# Side-chain preferences at a minibinder interface with a Rieske protein

A tryptophan, accompanied by valine, phenylalanine and isoleucine side chains, distinguishes the site considered here. It belongs to the target, a bacterial Rieske 2Fe-2S domain-containing protein, whose nearby loops carry both acidic and basic residues.

Target sequence: MPEEYIEVCPTEEIPDGERAVFGILNRWVAIFNVGGQYYAIEDMCTHDGNILTEDRDGNPIPLQDETVIQCPRHGACFDITTGKFLSGPAGTVDVPFFGVRVQDNMIEVTLKPLNK

Starting minibinder, 93 residues: MKEKVFEALKKFGKVLAQEENALYLRLKKGKLKGELDIFYFKFDGKPMFILYAWWLNDKGIGKKVFSIEFDAEESDKLIEQTEEVVKAFKALN

Here is the predicted structure of the unmutated complex.
């Protein structure tokens, strides 16, 4: 049986209020630590397929209201705690939202999206 | 132009693969591994490159160091950034 959770990194690598992006099995996964809770989304704006979490110069995009990220290209907004599309250009949909857990101080993720 | 840029970048690492619009390079220093992925694409009709840099763990999972976009006419800056990231990789312990 294929394993559901994939071990990514120790919890120390993503302190509270920070995020990191990982390449896992041909997916780019952004993991956010928000008040000690971890959330994982695909690092892809669903409007145009480009990077969601960094601007063109590689600077991280700050979260609005702790949970909202605004795509730097055309302004689509998403809730990183659910993957839901909140506002933006026509045709934009929810971003893939992945399961996250902590086991023995290791952050683990699933790559089957929870928000089908 | 795209092909000449890809050829110029191959000196910075071991070529893992080259596709029509992508070049993948391995960085290695002892047990440390990195990867540079260079993609060519169009954004609103404008040709672009993007450089991804990853440091790999012992399970092959890459943690992103950065991703930076360049207009295709800025290929000198892409080459310069690639050289800088290779130097940073080689400075790791």
């Amino acid at each position: 049986m294929p394993e559901e959770y994939i071990e990514v990194c120790p919890t120390e690598e993503i302190p509270d209020g920070e995020r990191a992006v990982f390449g896992i099995l041909n997916r780019w996964v952004a993991i956010f630590n928000v008040g000690g809770q971890y959330y994982a989304i695909e690092d892809m704006c669903t409007h145009d397929g480009n990077i969601l979490t960094e601007d063109r110069d590689g600077n991280p995009i700050p979260l609005q209201d702790e949970t909202v990220i605004q795509c730097p290209r055309h302004g689509a907004c998403f809730d990183i705690t659910t993957g839901k599309f909140l506002s933006g250009p026509a045709g934009t949909v929810d971003v893939p939202f992945f399961g996250v857990r902590v086991q023995d101080n290791m952050i683990e993720v699933t790559l089957k999206p929870l928000n089908k | 132009m795209k092909e000449k840029v890809f050829e110029a970048l191959k000196k910075f690492g071991k070529v893992l693969a080259q596709e029509e619009n992508a070049l993948y390079l391995r960085l290695k220093k002892g047990k440390l591994k990195g990867e540079l992925d260079i993609f060519y694409f169009k954004f609103d009709g404008k040709p672009m490159f993007i450089l991804y840099a990853w440091w790999l763990n012992d399970k092959g999972i890459g943690k992103k160091v950065f991703s930076i976009e360049f207009d295709a006419e800025e290929s000198d800056k892409l080459i310069e950034q690639t050289e800088e990231v290779v130097k940073a990789f080689k400075a790791l312990n």

In the starting complex, the binder's third and fourth strands lay side chains against target Trp28 and Ile51. Its fifth strand forms backbone hydrogen bonds with target Val21 and Gly23, then with Arg56 and Gly58. All structures are computed, and the consequences of each replacement are judged from those predictions rather than measured. Each design is made from, and compared with, the best sequence so far, called the baseline.

## The fifth strand and the aromatic patch

Design 1, K59V/S67V, is predicted to bind far more weakly than the start. Binder loop residue Lys59 gives up its salt bridge to target Glu7. On the fifth strand, Ser67 hydrogen-bonds to target Glu54 and the Gly58 backbone, whereas valine merely rests against Ile51 and Glu54. Either polar loss could be responsible.

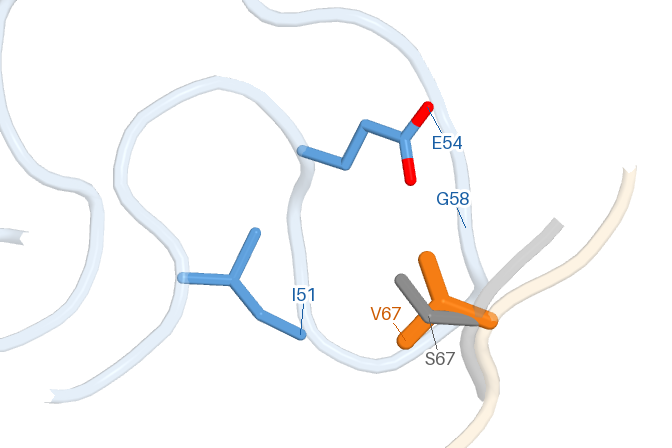
S67V near target Ile51, Glu54 and Gly58, with the old side chain gray, the new one orange and target residues blue. Dashes in these pictures mark polar contacts in a single prediction; a bond that most other predictions lack is treated as absent in the text.

Design 2, Y52F/W54F, leaves predicted affinity about the same, and the start remains the baseline. On the binder's fourth strand, Phe52 still meets target Trp28 and Ile51, suggesting that the hydroxyl is dispensable. Binder Phe54 keeps Trp28 but no longer reaches target Phe22 or Gly23.

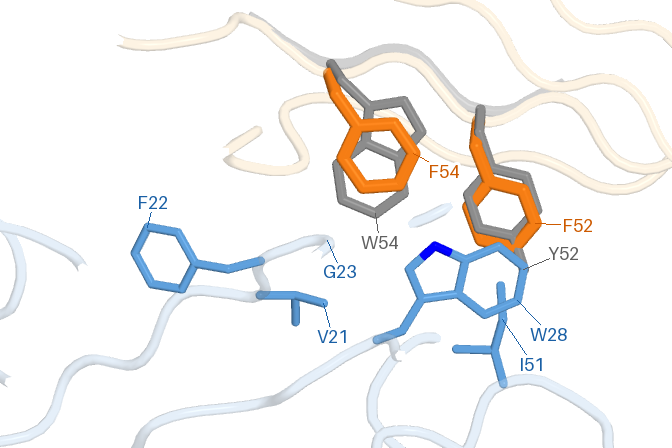
Y52F and W54F beside target Phe22, Gly23, Trp28 and Ile51.

## Around target Asp43 and Glu54

Design 3, K64R, is superior by the score and becomes the baseline. Like lysine, this fifth-strand arginine pairs with the backbone of target Val21 and forms salt bridges with Asp43 and Glu54. It also hydrogen-bonds to target Thr53 and shifts its packing from Glu54 to Ile51. The broad guanidinium group, with its several donors, probably suits this cluster of acceptors better than a single amine.

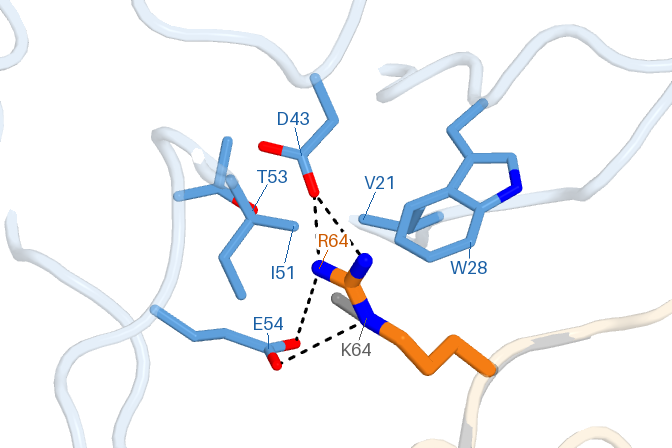
K64R among target Val21, Asp43, Ile51, Thr53 and Glu54.

With N57S/R64H, design 4 has a much lower predicted affinity. Binder His64 retains target Val21 and hydrogen-bonds to Glu54, but both salt bridges disappear, as expected of a shorter, largely neutral side chain. Binder Asn57 loses only a glancing contact with target Val8, so position 64 is the likelier cause.

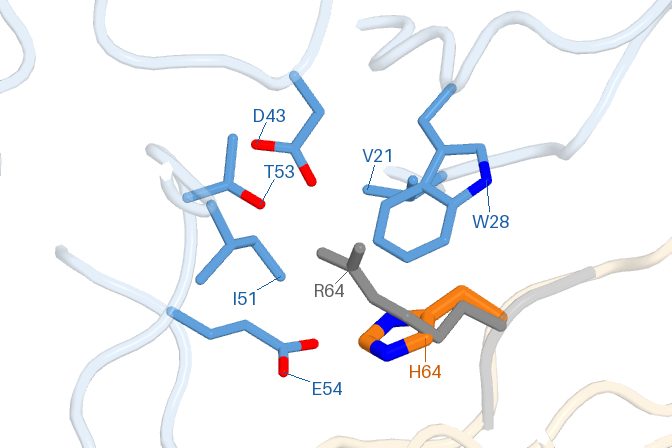
R64H with target Val21, Asp43 and Glu54.

Design 5 combines F43N/R64M and is far less likely to bind, by the model. Binder Met64 lies against target Val21, Trp28 and Ile51 but offers the two acids no charge. On the third strand, Asn43 abandons the phenylalanine's contacts with target Arg73 and His74. The methionine's hydrophobic contacts apparently cannot offset these combined losses.

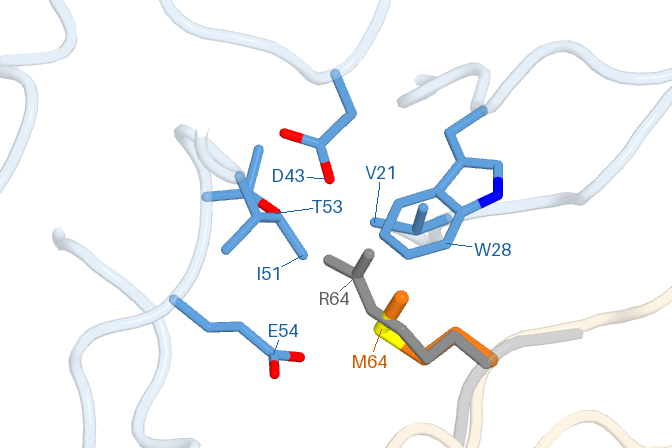
R64M amid target Val21, Trp28, Asp43, Ile51 and Glu54.

## The basic loops and target Trp28

Design 6, K59R/E69K, is level with the baseline by the score and is not retained. Binder Arg59 preserves the salt bridge to target Glu7. On the fifth strand, Lys69 loses the bridges to target Arg56 and Arg73 but keeps its backbone bond to Arg56. Binder Asp44 now pairs with Arg73, which may cushion the charge reversal.

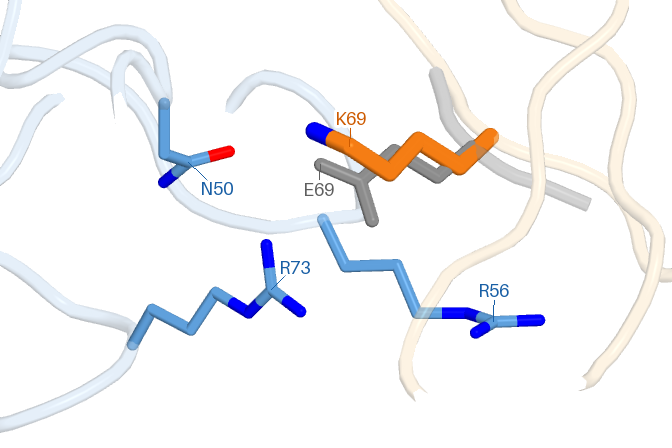
E69K near target Asn50, Arg56 and Arg73.

Design 7, F43Y/Y52W, is predicted to bind more weakly. Binder Tyr43 touches target His74 but not Arg73, while Trp52 keeps the contacts with target Trp28 and Ile51. Elsewhere, binder Ser67 loses its hydrogen bond to target Glu54. The bulkier indole may disturb the fit, although the two replacements are not separated here.

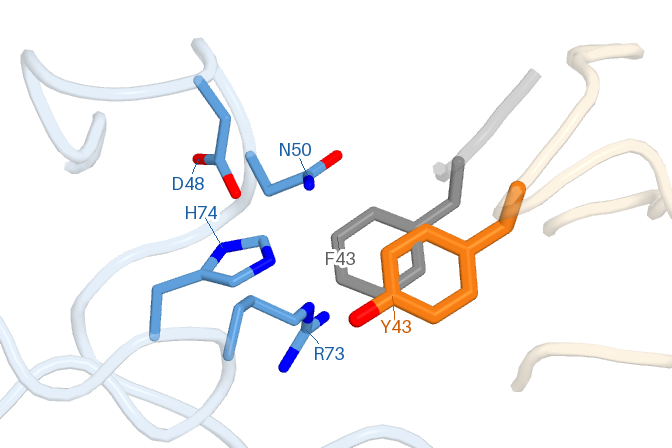
F43Y beside target Arg73 and His74.

Predicted affinity is higher for design 8, K28R/Y52L, and both replacements are carried forward. Binder position 28, on the second strand, has no stable target contact before or after. Binder Leu52 keeps target Trp28 and releases Ile51. A smaller aliphatic residue may fit more comfortably against the indole, but the contacts alone do not explain the gain or assign it to either replacement.

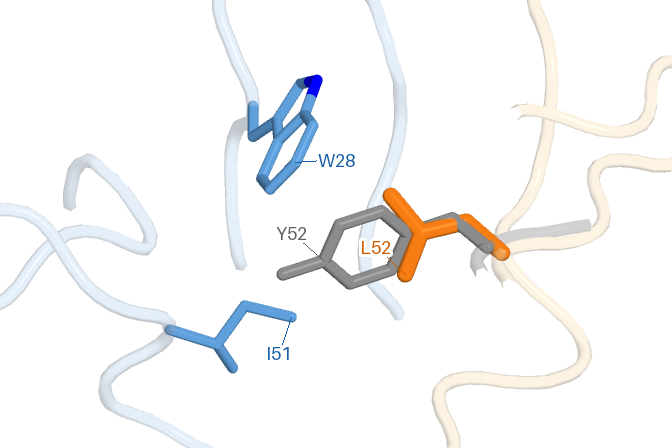
Y52L with target Trp28 and Ile51.

## Along the fifth strand

Design 9, N57A/S67G, is far inferior by the score. Binder Ala57 sheds only a marginal contact with target Val8. Binder Gly67 maintains the backbone bond to target Gly58 but has no hydroxyl for Glu54. That loss, together with glycine's flexibility within a strand, plausibly accounts for the decline.

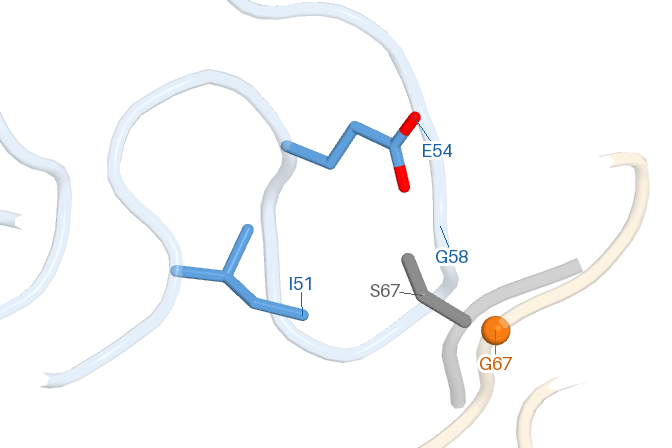
S67G near target Ile51, Glu54 and Gly58.

Design 10, K63R/I68R, is predicted to bind more tightly and becomes the baseline. Binder Arg63 preserves the lysine's salt bridge to target Glu13 and its contact with Phe22, adding a hydrogen bond to the Glu13 backbone and packing against Ala20. Binder position 68 only brushes target Arg56 and Asp57 in either form. The contacts therefore point to position 63, though its effect is not isolated.

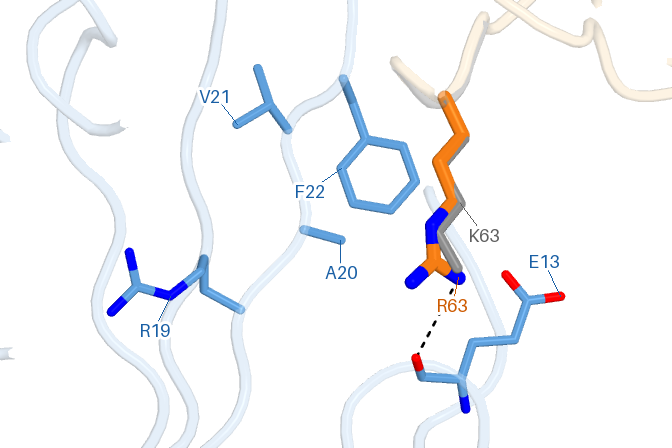
K63R among target Glu13, Ala20 and Phe22.

## The third strand

In design 11, L16I/F43Y, predicted affinity is essentially unchanged, so the baseline stands. Binder position 16, on the first strand, makes no lasting target contact with either side chain. Binder Tyr43 lies against target Arg73 and His74 as phenylalanine does, with no evident benefit from its hydroxyl.

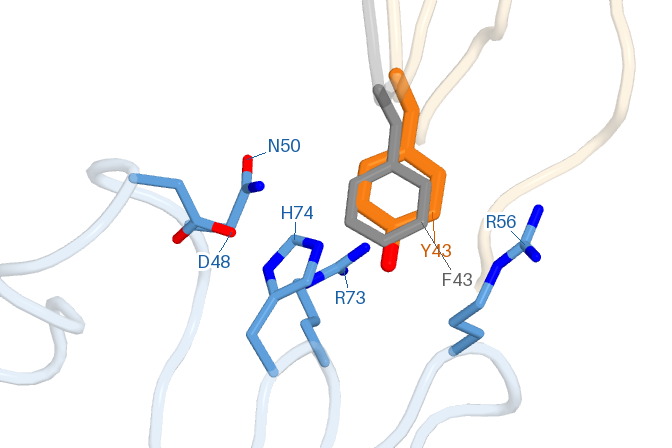
F43Y with target Arg56, Arg73 and His74.

Design 12, F43Y/G62Y, is about as likely to bind as the baseline, by the model, and is set aside. Here binder Tyr43 adds a hydrogen bond to target His74. On the fifth strand, Tyr62 keeps the glycine's bond to target Gly23, which requires only backbone atoms. New contacts elsewhere, with target Val8 and Met106, bring no net advantage.

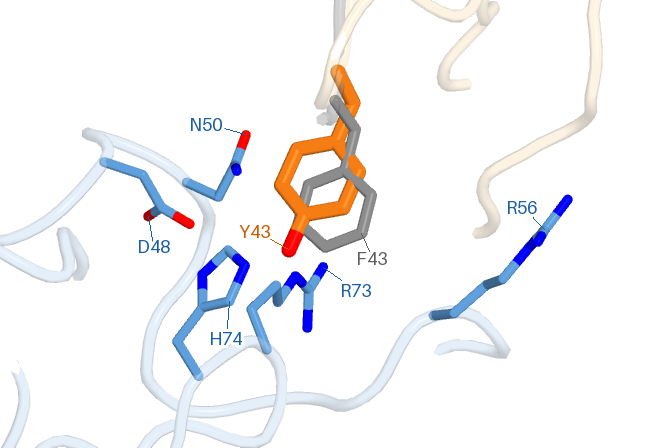
F43Y near target Asp48, Asn50, Arg73 and His74.

Design 13, F43D/R68K, is neither superior nor inferior by the score. Binder Asp43 exchanges ring packing against target Arg73 and His74 for a salt bridge to Arg56, while binder Lys68 gains one to target Asp57. Ion pairs may substitute for the packing, or the ring may simply contribute little.

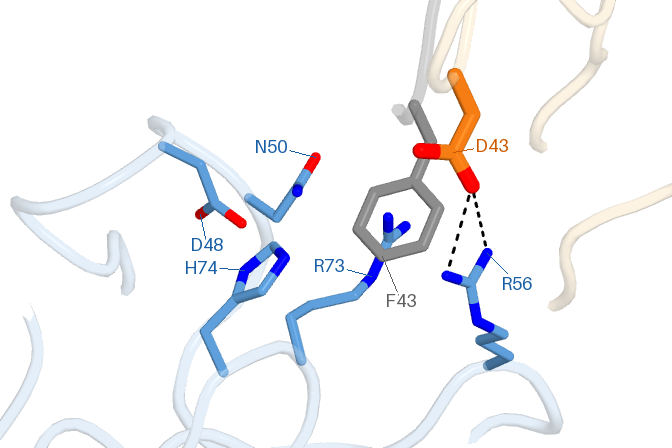
F43D beside target Arg56, Arg73 and His74.

The single replacement F39M, design 14, gives a similar predicted affinity and leaves the baseline in place. Methionine on the binder's third strand meets target Trp28 just as phenylalanine does, suggesting that this contact does not require an aromatic ring.

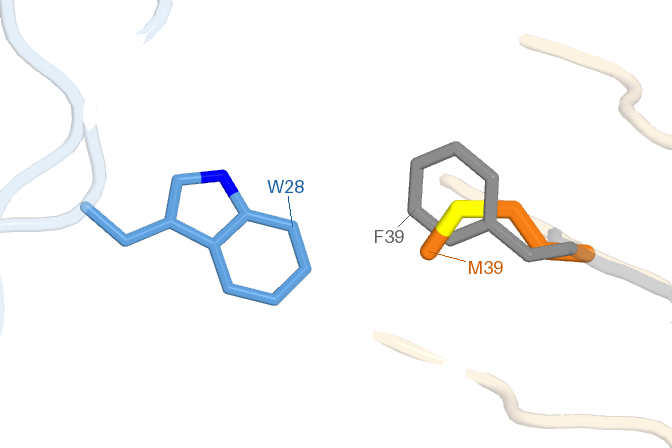
F39M next to target Trp28.

## Between target Trp28 and the acidic loops

Design 15, L52Y/R64K, is predicted to bind much more weakly. Both binder positions revert to their starting residues. Tyr52 regains target Ile51, while Lys64 loses it but keeps both salt bridges. Binder Phe39 also parts from target Trp28, and binder Arg63 from target Ala20. In line with designs 3 and 8, side-chain shape appears to matter here beyond charge alone.

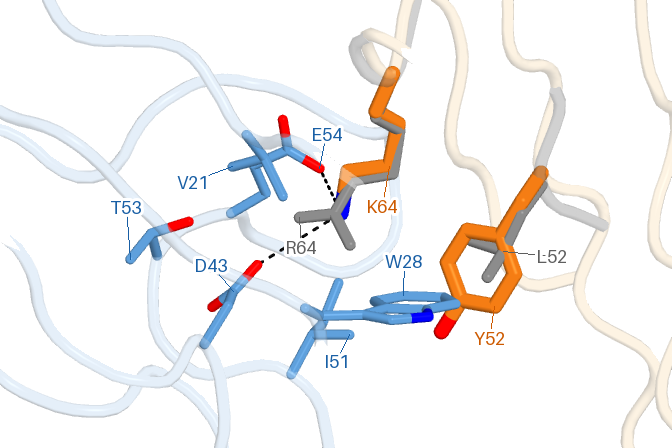
L52Y and R64K among target Trp28, Asp43, Ile51 and Glu54.

By the model, design 16, R64W/S67Q, is far less likely to bind. In the baseline, binder Arg64 engages target Asp43 and Glu54, and Ser67 also bonds to Glu54. The variant cannot be placed reliably on the target, so its contacts are unknown. Lost charge and added bulk are possible causes.

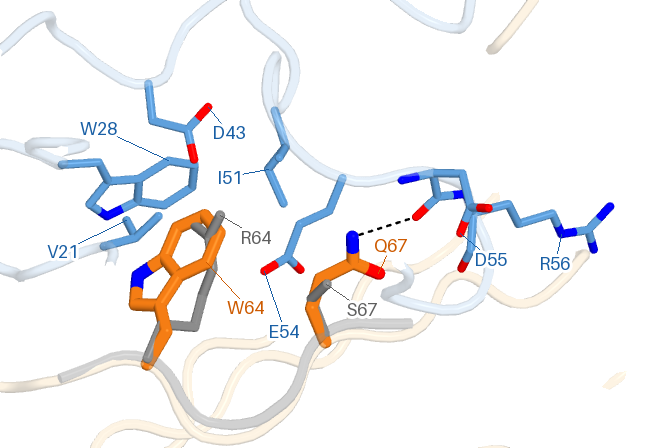
R64W and S67Q with target Val21, Asp43, Ile51 and Glu54.

Design 17, L52V/R68M, roughly matches the baseline by the score and is not adopted. Binder Val52 maintains the contact with target Trp28, consistent with a compact hydrophobic residue being sufficient. Binder Met68 settles against target Asp57, which arginine only grazes, without apparent gain.

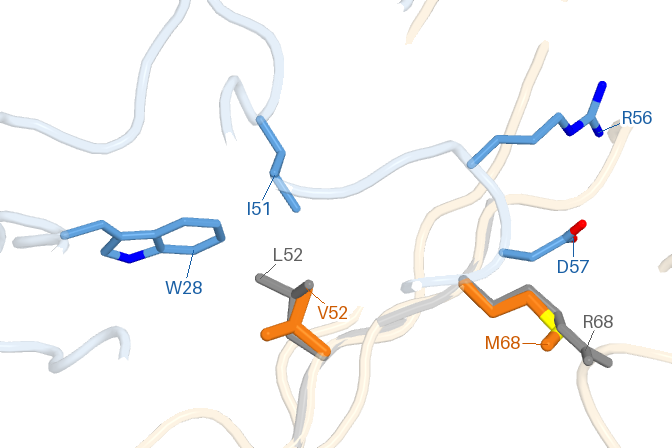
L52V and R68M near target Trp28, Ile51, Arg56 and Asp57.

## Around target Glu7 and Phe22

For design 18, K59Y/I61V, predicted affinity stays about level, and the baseline is kept. Binder Tyr59 trades the salt bridge to target Glu7 for packing against Pro10 and Met106. On the fifth strand, Val61 retains target Phe22 and adds Val8. These nonpolar contacts may compensate for the missing ion pair.

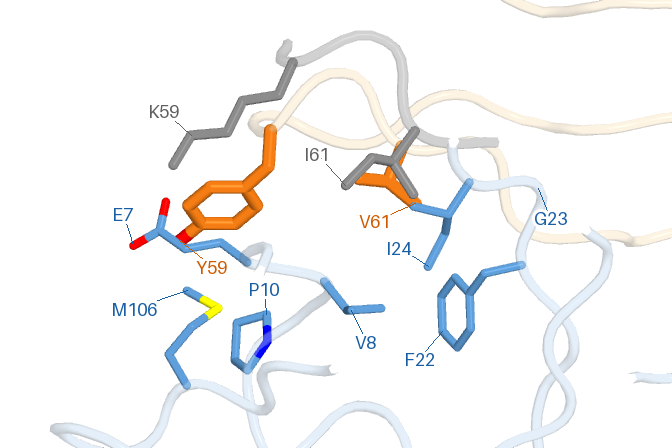
K59Y and I61V with target Glu7, Val8, Pro10, Phe22 and Met106.

Design 19, I50Y/I61N, is inferior by the score. On the binder's fourth strand, Tyr50 still meets target Ile51. Binder Asn61 leaves target Phe22, instead touching Ile24 and hydrogen-bonding to the Glu7 backbone. Either the loss of hydrophobic cover on Phe22 or the extra bulk at position 50 could explain the result.

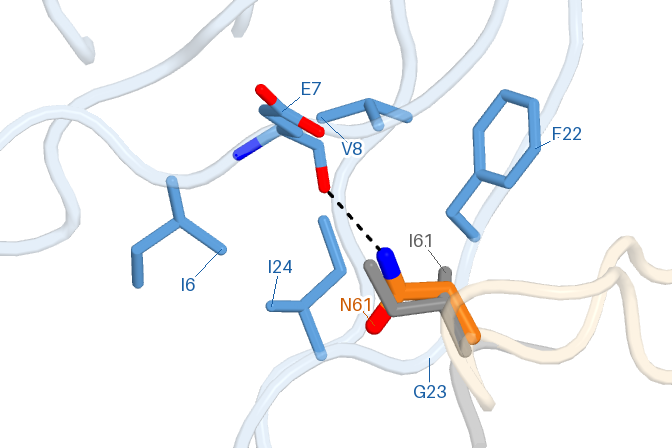
I61N among target Glu7, Phe22 and Ile24.

## The preferred interface

The best overall is design 10, which carries K28R/Y52L/K63R/K64R/I68R. Its predicted affinity is far higher than that of the start, and its interface is modelled with confidence.

Final sequence: MKEKVFEALKKFGKVLAQEENALYLRLRKGKLKGELDIFYFKFDGKPMFILLAWWLNDKGIGRRVFSREFDAEESDKLIEQTEEVVKAFKALN

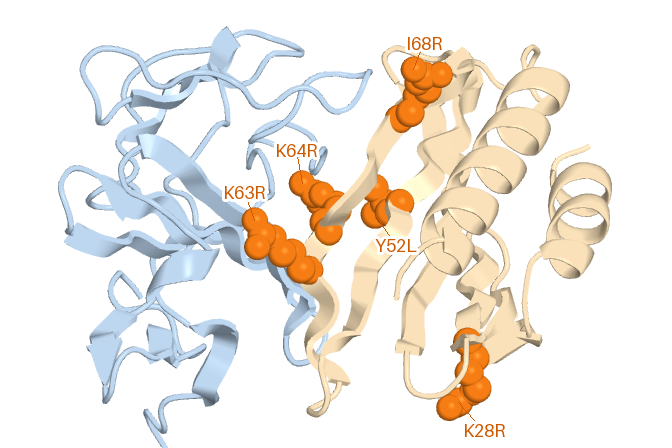
The whole final complex, with the target pale blue, the binder pale orange and side chains that differ from the start as orange spheres.

The predictions favor a binder strand that pairs with the target backbone at Val21, Gly23, Arg56 and Gly58 while presenting hydrogen-bond donors to the nearby acids. Arginine at binder position 64, bridging target Asp43 and Glu54, has the clearest support. Serine at 67, bonded to target Glu54, and arginine at 63, spanning target Glu13, Ala20 and Phe22, are also favored, although that evidence comes from paired replacements.

On the hydrophobic surface, the predictions favor moderate size: leucine or valine at binder position 52 and phenylalanine or methionine at 39 against target Trp28, and isoleucine or valine at 61 against target Phe22. Binder positions 43, 59, 62, 68 and 69 accept quite different chemistry in at least some combinations, and added contacts there do not reliably raise predicted affinity.

The changes to avoid are those seen in designs predicted to bind more weakly: giving up binder Arg64 or Ser67 and, less certainly, placing tryptophan at 52, a large ring at 50 or a polar side chain at 61.